# Substitutions in a minibinder against oyster complement C1q-like protein 4

The target was complement C1q-like protein 4 from oysters (Ostreidae), in a sequence that may represent a single domain. The site consisted mainly of β-strands and adjoining loops, with a mixture of aromatic, aliphatic and polar side chains. All structures and outcomes described here were predicted computationally, and none was measured.

Target sequence: MGSHRTFEKGSIWNYDRVVTNEGNAYNPSTGKFTAPTNGVYQFNWYTLSDFTLTSNAGLFVNGKLKASQASTNSAGRSHKWVTSGSGMALLLKKGDEVYIGSVYGGIAKLRGQFTAFGGVRIN

Starting minibinder (90 residues): DDDELPPAFVWLSDADPDERLVLLPVMLAARRDGQVLVFEILFRYDRRTDEVTVLSARVVNRPGVRATRRERRRIIRRGTRAVQRVMREQ

Predicted complex (target, then binder):
Amino acid sequence: MGSHRTFEKGSIWNYDRVVTNEGNAYNPSTGKFTAPTNGVYQFNWYTLSDFTLTSNAGLFVNGKLKASQASTNSAGRSHKWVTSGSGMALLLKKGDEVYIGSVYGGIAKLRGQFTAFGGVRIN
Amino acid sequence: DDDELPPAFVWLSDADPDERLVLLPVMLAARRDGQVLVFEILFRYDRRTDEVTVLSARVVNRPGVRATRRERRRIIRRGTRAVQRVMREQ
């Protein structure tokens, strides 16, 4: 069994194992990506949820919800983990803060190595 | 690459150290003639053997664009090294 995390609505998900962070735009202490320049940024985030649990990972910009991902494992009878992946491109200004957070409160069972967030300027 | 390509792929800490096969989605960027290609690579890591397997790799930010074989090999090699480094540090 993986661990269970309880999240309050609107809470920030801290991704604390950094694979890459070129330019140091992501702060693992706050869970926030800060746009270093004006531009169009591609973000992708992934959630691995245990069966019988639902997680709703939203992408927030400056505290405002821009997109929501629902990860529900209702197939329960095979004891499978479910992965969900979402992506979007956003026009940002320098200093805009982007983070993944809980859209709804509740219990989520997340595996650390399967839950990820990334971003890059594409223009 | 420089500061205009700031990919950050992070995880929550490992919640199940008994899991032998670990699935890792990784997002990496590369340039082609000044344009950014963003790859989504799904890796499988075997904790017992330290082997990394690529399950999929695709360009996700440019519809209809496919990586060349050379581009794909380079991004996979870069991602494999990053995955092994992160997993060994646990």

Each candidate was made from, and compared with, the baseline, meaning the best design up to that point. Substitutions always refer to the binder.

## 1. V86E

Binder Val86, in the helix, lay against target Val19 and made a backbone hydrogen bond to target Arg17. With V86E, predicted binding was essentially unchanged, and the baseline was kept. Glutamate formed a salt bridge with target Arg17 and touched Val18 and Val19. Binder Arg85 lost its hydrogen bond to the target Val19 backbone, which may have offset the gain.

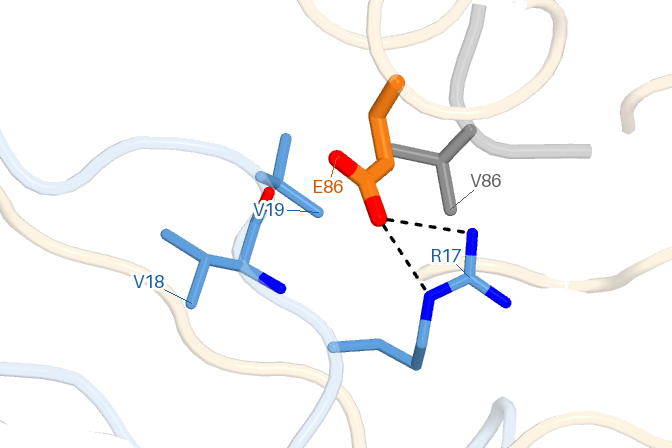
V86E, with the old side chain in gray, the new one in orange and target Arg17, Val18 and Val19 in blue. In every panel, a dashed line is a polar contact in that particular model; the text goes by what most predictions agree on, which may be fewer bonds.

## 2. P7A and F9M

In the binder's first strand, Pro7 shared a backbone hydrogen bond with target Asn21. Binder Phe9 bonded likewise to target Val19 and contacted Val19, Phe117 and Gly118. The pair ranked far better and became the baseline.

The alanine paired its backbone with target Glu22 and touched Val120. The methionine paired with target Val19 and Thr20 and lay against Val19, Ala116 and Phe117. Elsewhere, binder Asp16 reached target Met1. Replacing proline restores a backbone NH, and methionine is more flexible than phenylalanine, so either change could have eased strand pairing. Their contributions were not separated.

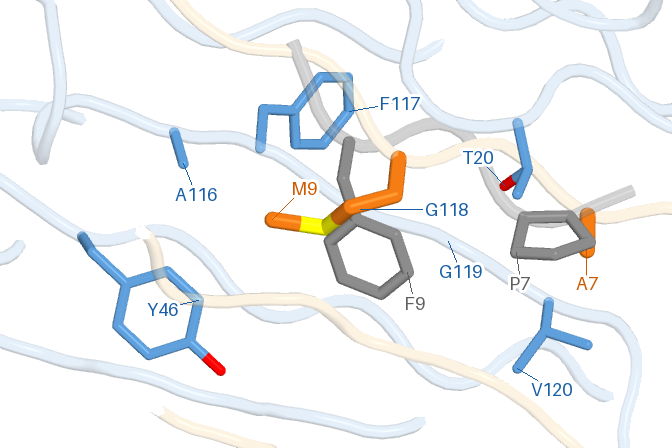
P7A and F9M, with target Thr20, Ala116, Phe117 and Val120.

## 3. A7R and E40K

Binder Ala7 paired with target Glu22 and touched Val120, while binder Glu40, in the third strand, contacted and hydrogen-bonded to target Tyr46. The calculation strongly disfavored this candidate, and it was discarded. The binder could not be placed reliably. Crowding by arginine or the charge reversal beside the tyrosine could have been responsible.

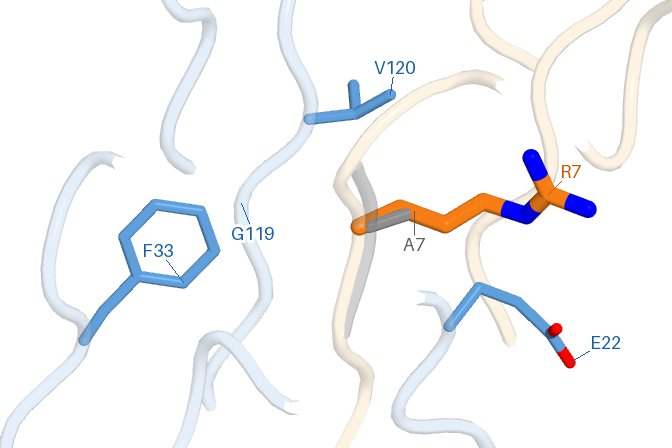
A7R, with target Glu22, Phe33, Gly119 and Val120.

## 4. P25V and A29G

In the second strand, binder Pro25 rested on target Tyr46 and Ala116, and binder Ala29 only grazed target Val120. Predicted binding was greatly reduced, so the baseline stood. No dependable binding arrangement emerged. The pair may have lost a close fit between the proline and tyrosine rings, or glycine may have loosened the strand.

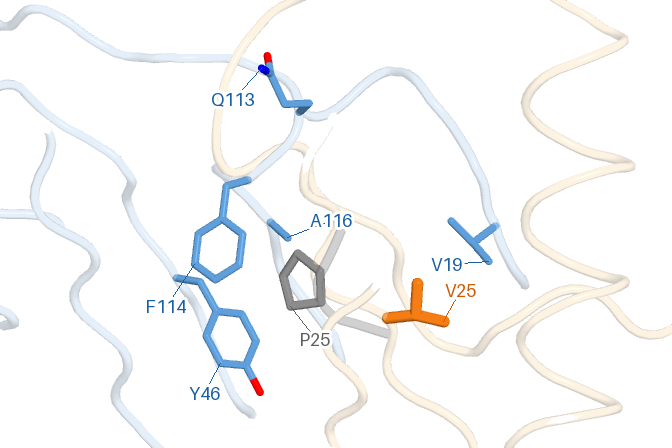
P25V laid onto the earlier design's pose, with target Tyr46, Phe114 and Ala116.

## 5. V10A

Binder Val10, in the first strand, contacted target Tyr15, Val18, Tyr26 and Phe117 and paired with the backbone of the last. V10A was predicted to improve binding and was carried forward. Alanine kept both tyrosine contacts and the backbone pairing, and binder Leu23 gained a backbone hydrogen bond with target Phe114. Although it touched less of the target, the smaller side chain probably let the binder settle more easily.

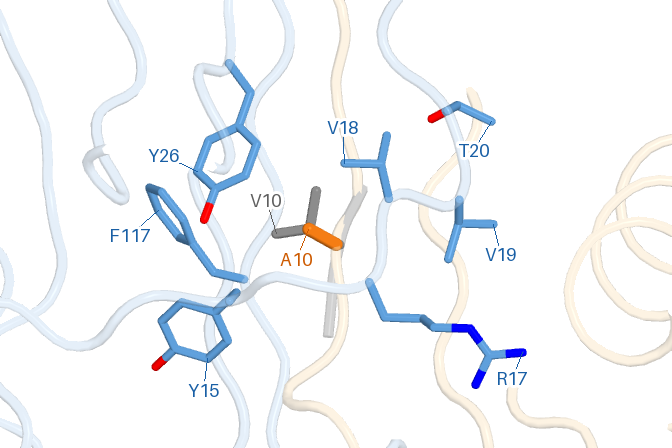
V10A, with target Tyr15, Val18, Tyr26 and Phe117.

## 6. E40M

This substitution replaced binder Glu40, the hydrogen-bond partner of target Tyr46. It ranked far worse and was dropped. Methionine touched target Asn44 and Tyr46 without the hydrogen bond. Binder Glu19, Leu23 and Pro25 also lost interactions with target Arg111, Phe114 and Ala116, respectively. Nonpolar contact apparently could not replace a carboxylate able to accept a hydrogen bond from the tyrosine hydroxyl.

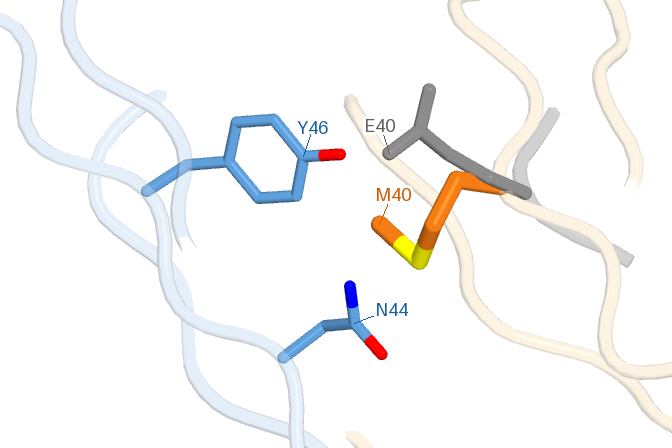
E40M, with target Asn44 and Tyr46.

## 7. L12V

Binder Leu12, in the loop after the first strand, contacted target Arg5, Leu110 and Thr115 and made backbone bonds with Gln113 and Thr115. The modelled interface deteriorated with valine, and leucine was retained. Valine stayed on target Thr115 but exchanged the other partners for Tyr15 and Gly112, and binder Leu23 lost its backbone bond. The shorter side chain probably could not reach the surface that leucine covered.

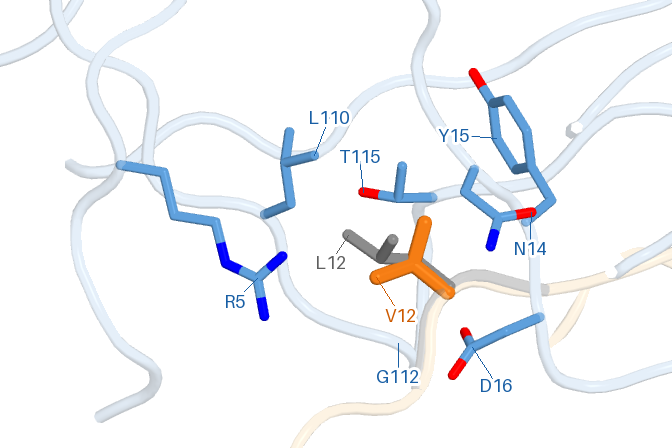
L12V, with target Arg5, Tyr15, Leu110, Gly112 and Thr115.

## 8. M27E

Binder Met27, in the second strand, lay over target Asn44 and Gly118. M27E was predicted to impair binding severely and was not adopted. The complex was too uncertain for contacts to be assigned. One plausible cause was the cost of burying a charge against a glycine and a neutral amide.

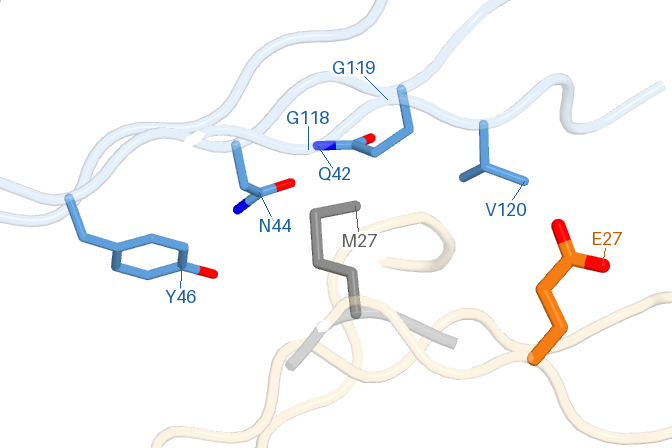
M27E laid onto the earlier design's pose, with target Gln42, Asn44 and Gly118.

## 9. V38Q

Binder Val38, in the third strand, made a hydrophobic contact with target Val120. Glutamine ranked far worse, leaving the baseline in place. The prediction gave no trustworthy position for the binder. A polar amide may have suited this nonpolar patch poorly, and valine's preference for β-strands may also have mattered.

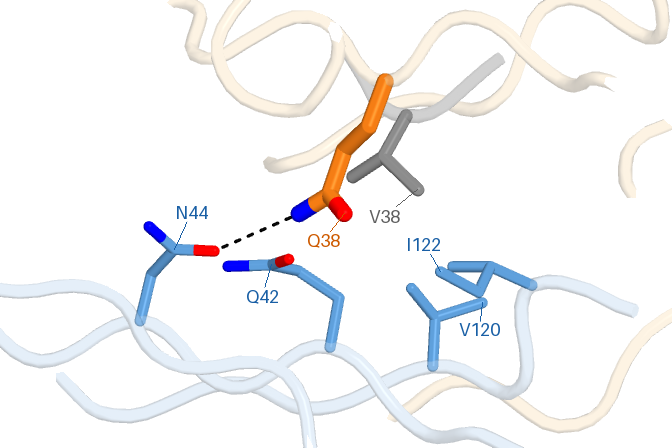
V38Q, with target Gln42, Asn44, Val120 and Ile122.

## 10. W11L

Binder Trp11, in the first strand, paired with the backbone of target Asp16 and Arg17 and spanned Arg17, Val19, Gln113 and Ala116. W11L was disfavored by the calculation and set aside. Leucine preserved the backbone bonds but lay only against target Val19 and Ala116. Binder Leu12 and Leu23 lost their backbone bonds to target Gln113 and Phe114. Despite new contacts elsewhere, this suggested that the broad indole ring helped hold the binder against that target loop.

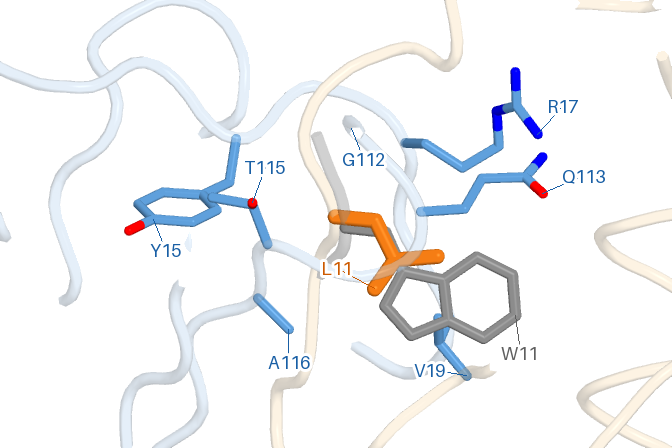
W11L, with target Arg17, Val19, Gln113 and Ala116.

## 11. V26Q and E40R

Binder Val26, in the second strand, made marginal contact with target Val19, and binder Glu40 hydrogen-bonded to target Tyr46. Together the substitutions sharply reduced predicted binding, and neither was kept. The binder's placement was unresolved. Loss of the carboxylate would fit the results of candidates 3 and 6, although V26Q may have contributed.

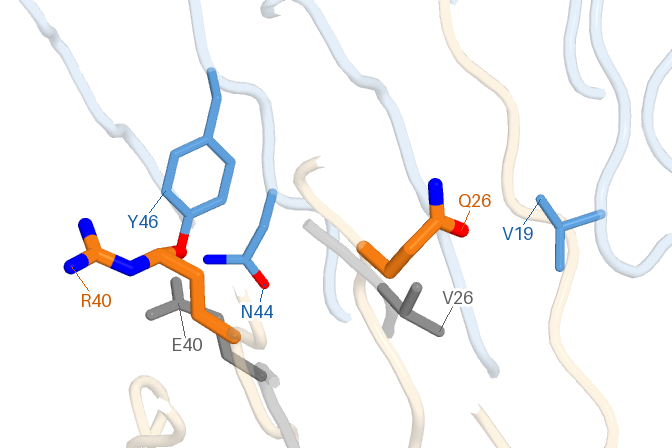
V26Q and E40R, with target Val19, Asn44 and Tyr46.

## 12. P6V

Binder Pro6, at the start of the first strand, only brushed target Glu22, Val120 and Arg121. The modelled interface improved with P6V, which entered the baseline. Valine contacted target Pro36 and Arg121 and paired with the Arg121 backbone. Binder Glu4, Leu5 and Ala8 gained interactions with target Arg121, Glu22 and Asn21, respectively. A strand-favoring residue with a backbone NH probably extended the pairing at this end.

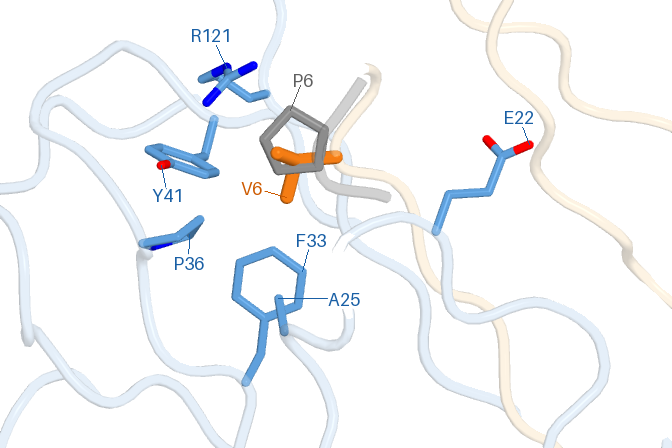
P6V, with target Glu22, Pro36 and Arg121.

## 13. A10V

Binder Ala10 sat against target Tyr15 and Tyr26 and paired with Phe117, and A10V restored the starting residue. The reversion ranked far worse and was rejected. Valine added contacts with target Arg17 and Val18, but binder Glu4, Leu5 and Val6 lost interactions with target Arg121 or Glu22. Extra bulk here seemed to disturb the end of the strand, consistent with the preference for alanine in candidate 5.

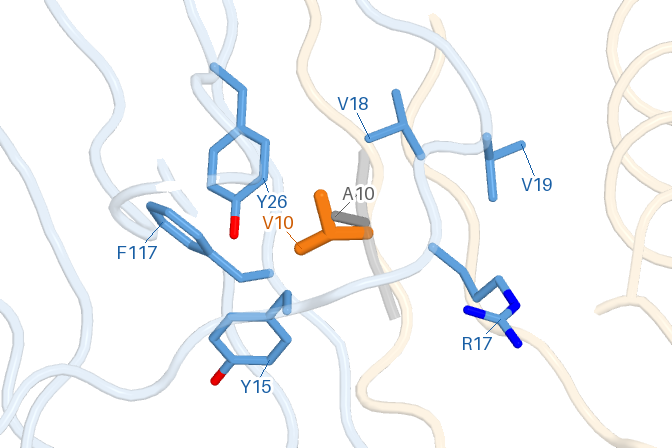
A10V, with target Tyr15, Arg17, Val18 and Tyr26.

## 14. A10K

The same binder alanine, beside target Tyr15 and Tyr26, was changed to lysine. Predicted binding fell steeply, and alanine stayed. Lysine still touched target Tyr15 but not Tyr26, and its backbone partner switched from Phe117 to Thr115. Binder residues 4 to 6 again lost contacts. The long, charged side chain probably did not fit and shifted the strand's alignment.

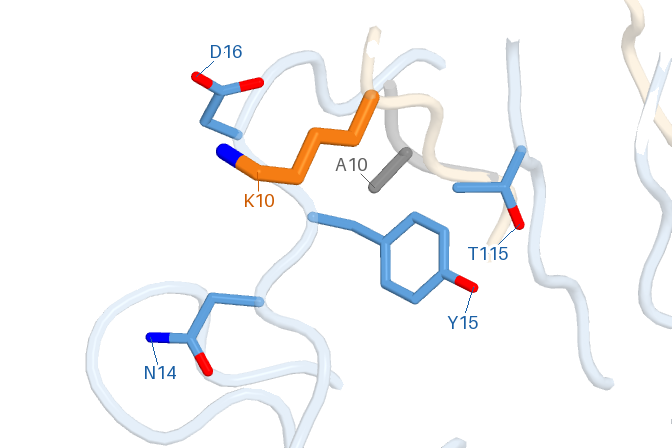
A10K, with the old binder laid onto the new pose, and target Asn14, Tyr15, Asp16 and Thr115.

## 15. R47Q

Binder Arg47, in a loop, lay just within reach of target Gln113. R47Q ranked about the same as the baseline, which was retained. Glutamine made no consistent target contact, and binder Ser13 and Asp14 lost interactions with target Arg5 and Arg111. These peripheral contacts appeared to contribute little.

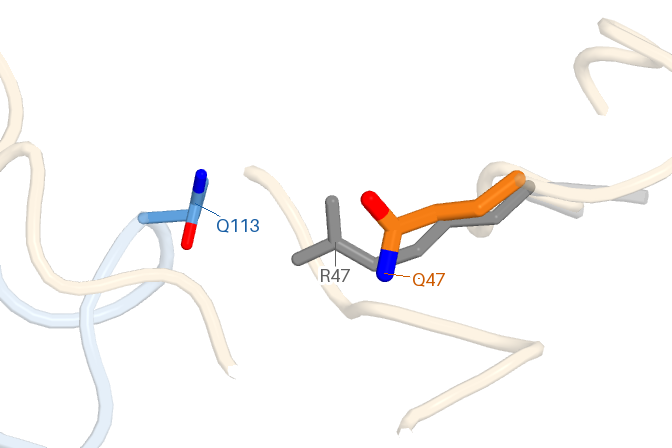
R47Q, with target Gln113.

## 16. V36D

Binder Val36, in the third strand, rested against target Ile122. Aspartate was heavily disfavored by the calculation and was not carried forward. It only skimmed target Arg121, and although contacts formed elsewhere, binder Asp14, Asp18 and Leu23 lost interactions with target Arg111 or Phe114. A charged residue that forms strands poorly was probably a bad match for the isoleucine surface.

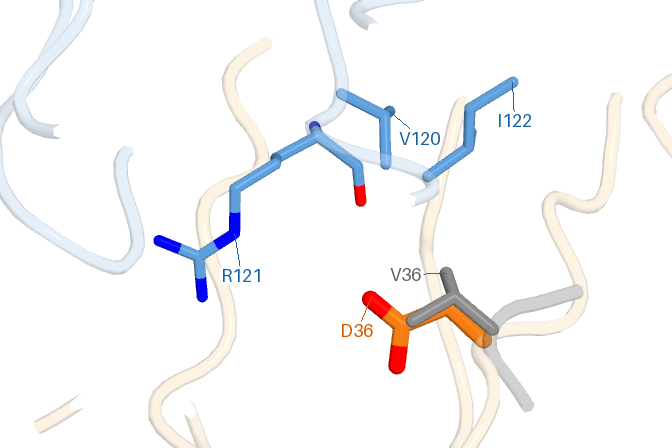
V36D, with target Val120, Arg121 and Ile122.

## 17. A8G and V26L

Binder Ala8, in the first strand, contacted target Asn21 and Phe33 and paired with Gly119, while binder Val26 touched target Val19. The candidate ranked worse, and the baseline held. Glycine kept only the backbone bond, and leucine remained on target Val19. Binder residues 11 to 13 lost interactions with target Gln113 or Arg17. Removal of the alanine methyl group was a plausible cause, but the larger leucine could not be excluded.

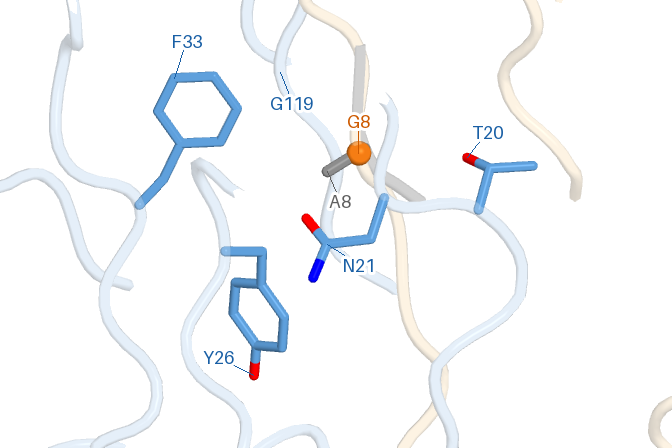
A8G, with target Asn21, Phe33 and Gly119.

## Final design and preferences of the site

The best design was candidate 12, which carried P6V, P7A, F9M and V10A. It ranked far better than the start, and its interface was predicted with confidence.

Final sequence: DDDELVAAMAWLSDADPDERLVLLPVMLAARRDGQVLVFEILFRYDRRTDEVTVLSARVVNRPGVRATRRERRRIIRRGTRAVQRVMREQ

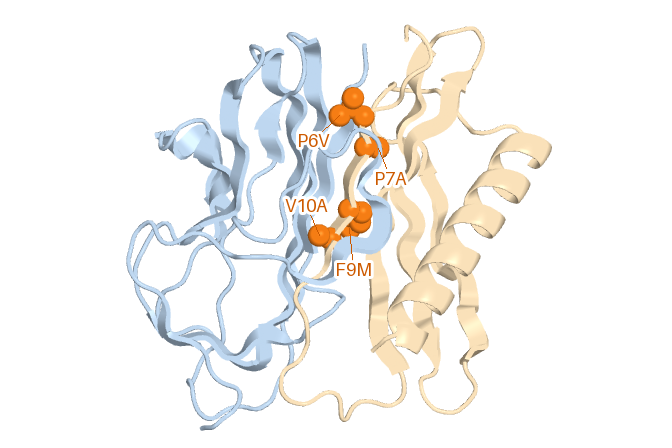
The final complex, with the target in pale blue, the binder in pale orange and side chains that differ from the start as orange spheres.

The predictions favored a binder whose residues 6 to 12 made backbone hydrogen bonds with two target segments, Asp16 to Glu22 and Gln113 to Arg121. Within this stretch they preferred valine to proline at position 6, a small alanine at 10, a broad aromatic ring at 11 and the reach of leucine at 12. Binder Ala7 and Met9 were favored as a pair. On the other binder strands, the calculation favored nonpolar side chains at 27, 36 and 38, facing target Gly118, Ile122 and Val120, and glutamate at 40 to hydrogen-bond with target Tyr46. Support for keeping binder Ala8 and Pro25 came only from double substitutions.

The predictions argued against added bulk at binder position 10, smaller side chains at 11 and 12, polar or acidic residues at 27, 36 and 38, and loss of the carboxylate at 40. Additional local contacts were not enough in themselves: the favored side chains were those that appeared to fit the available space while preserving the backbone pairing.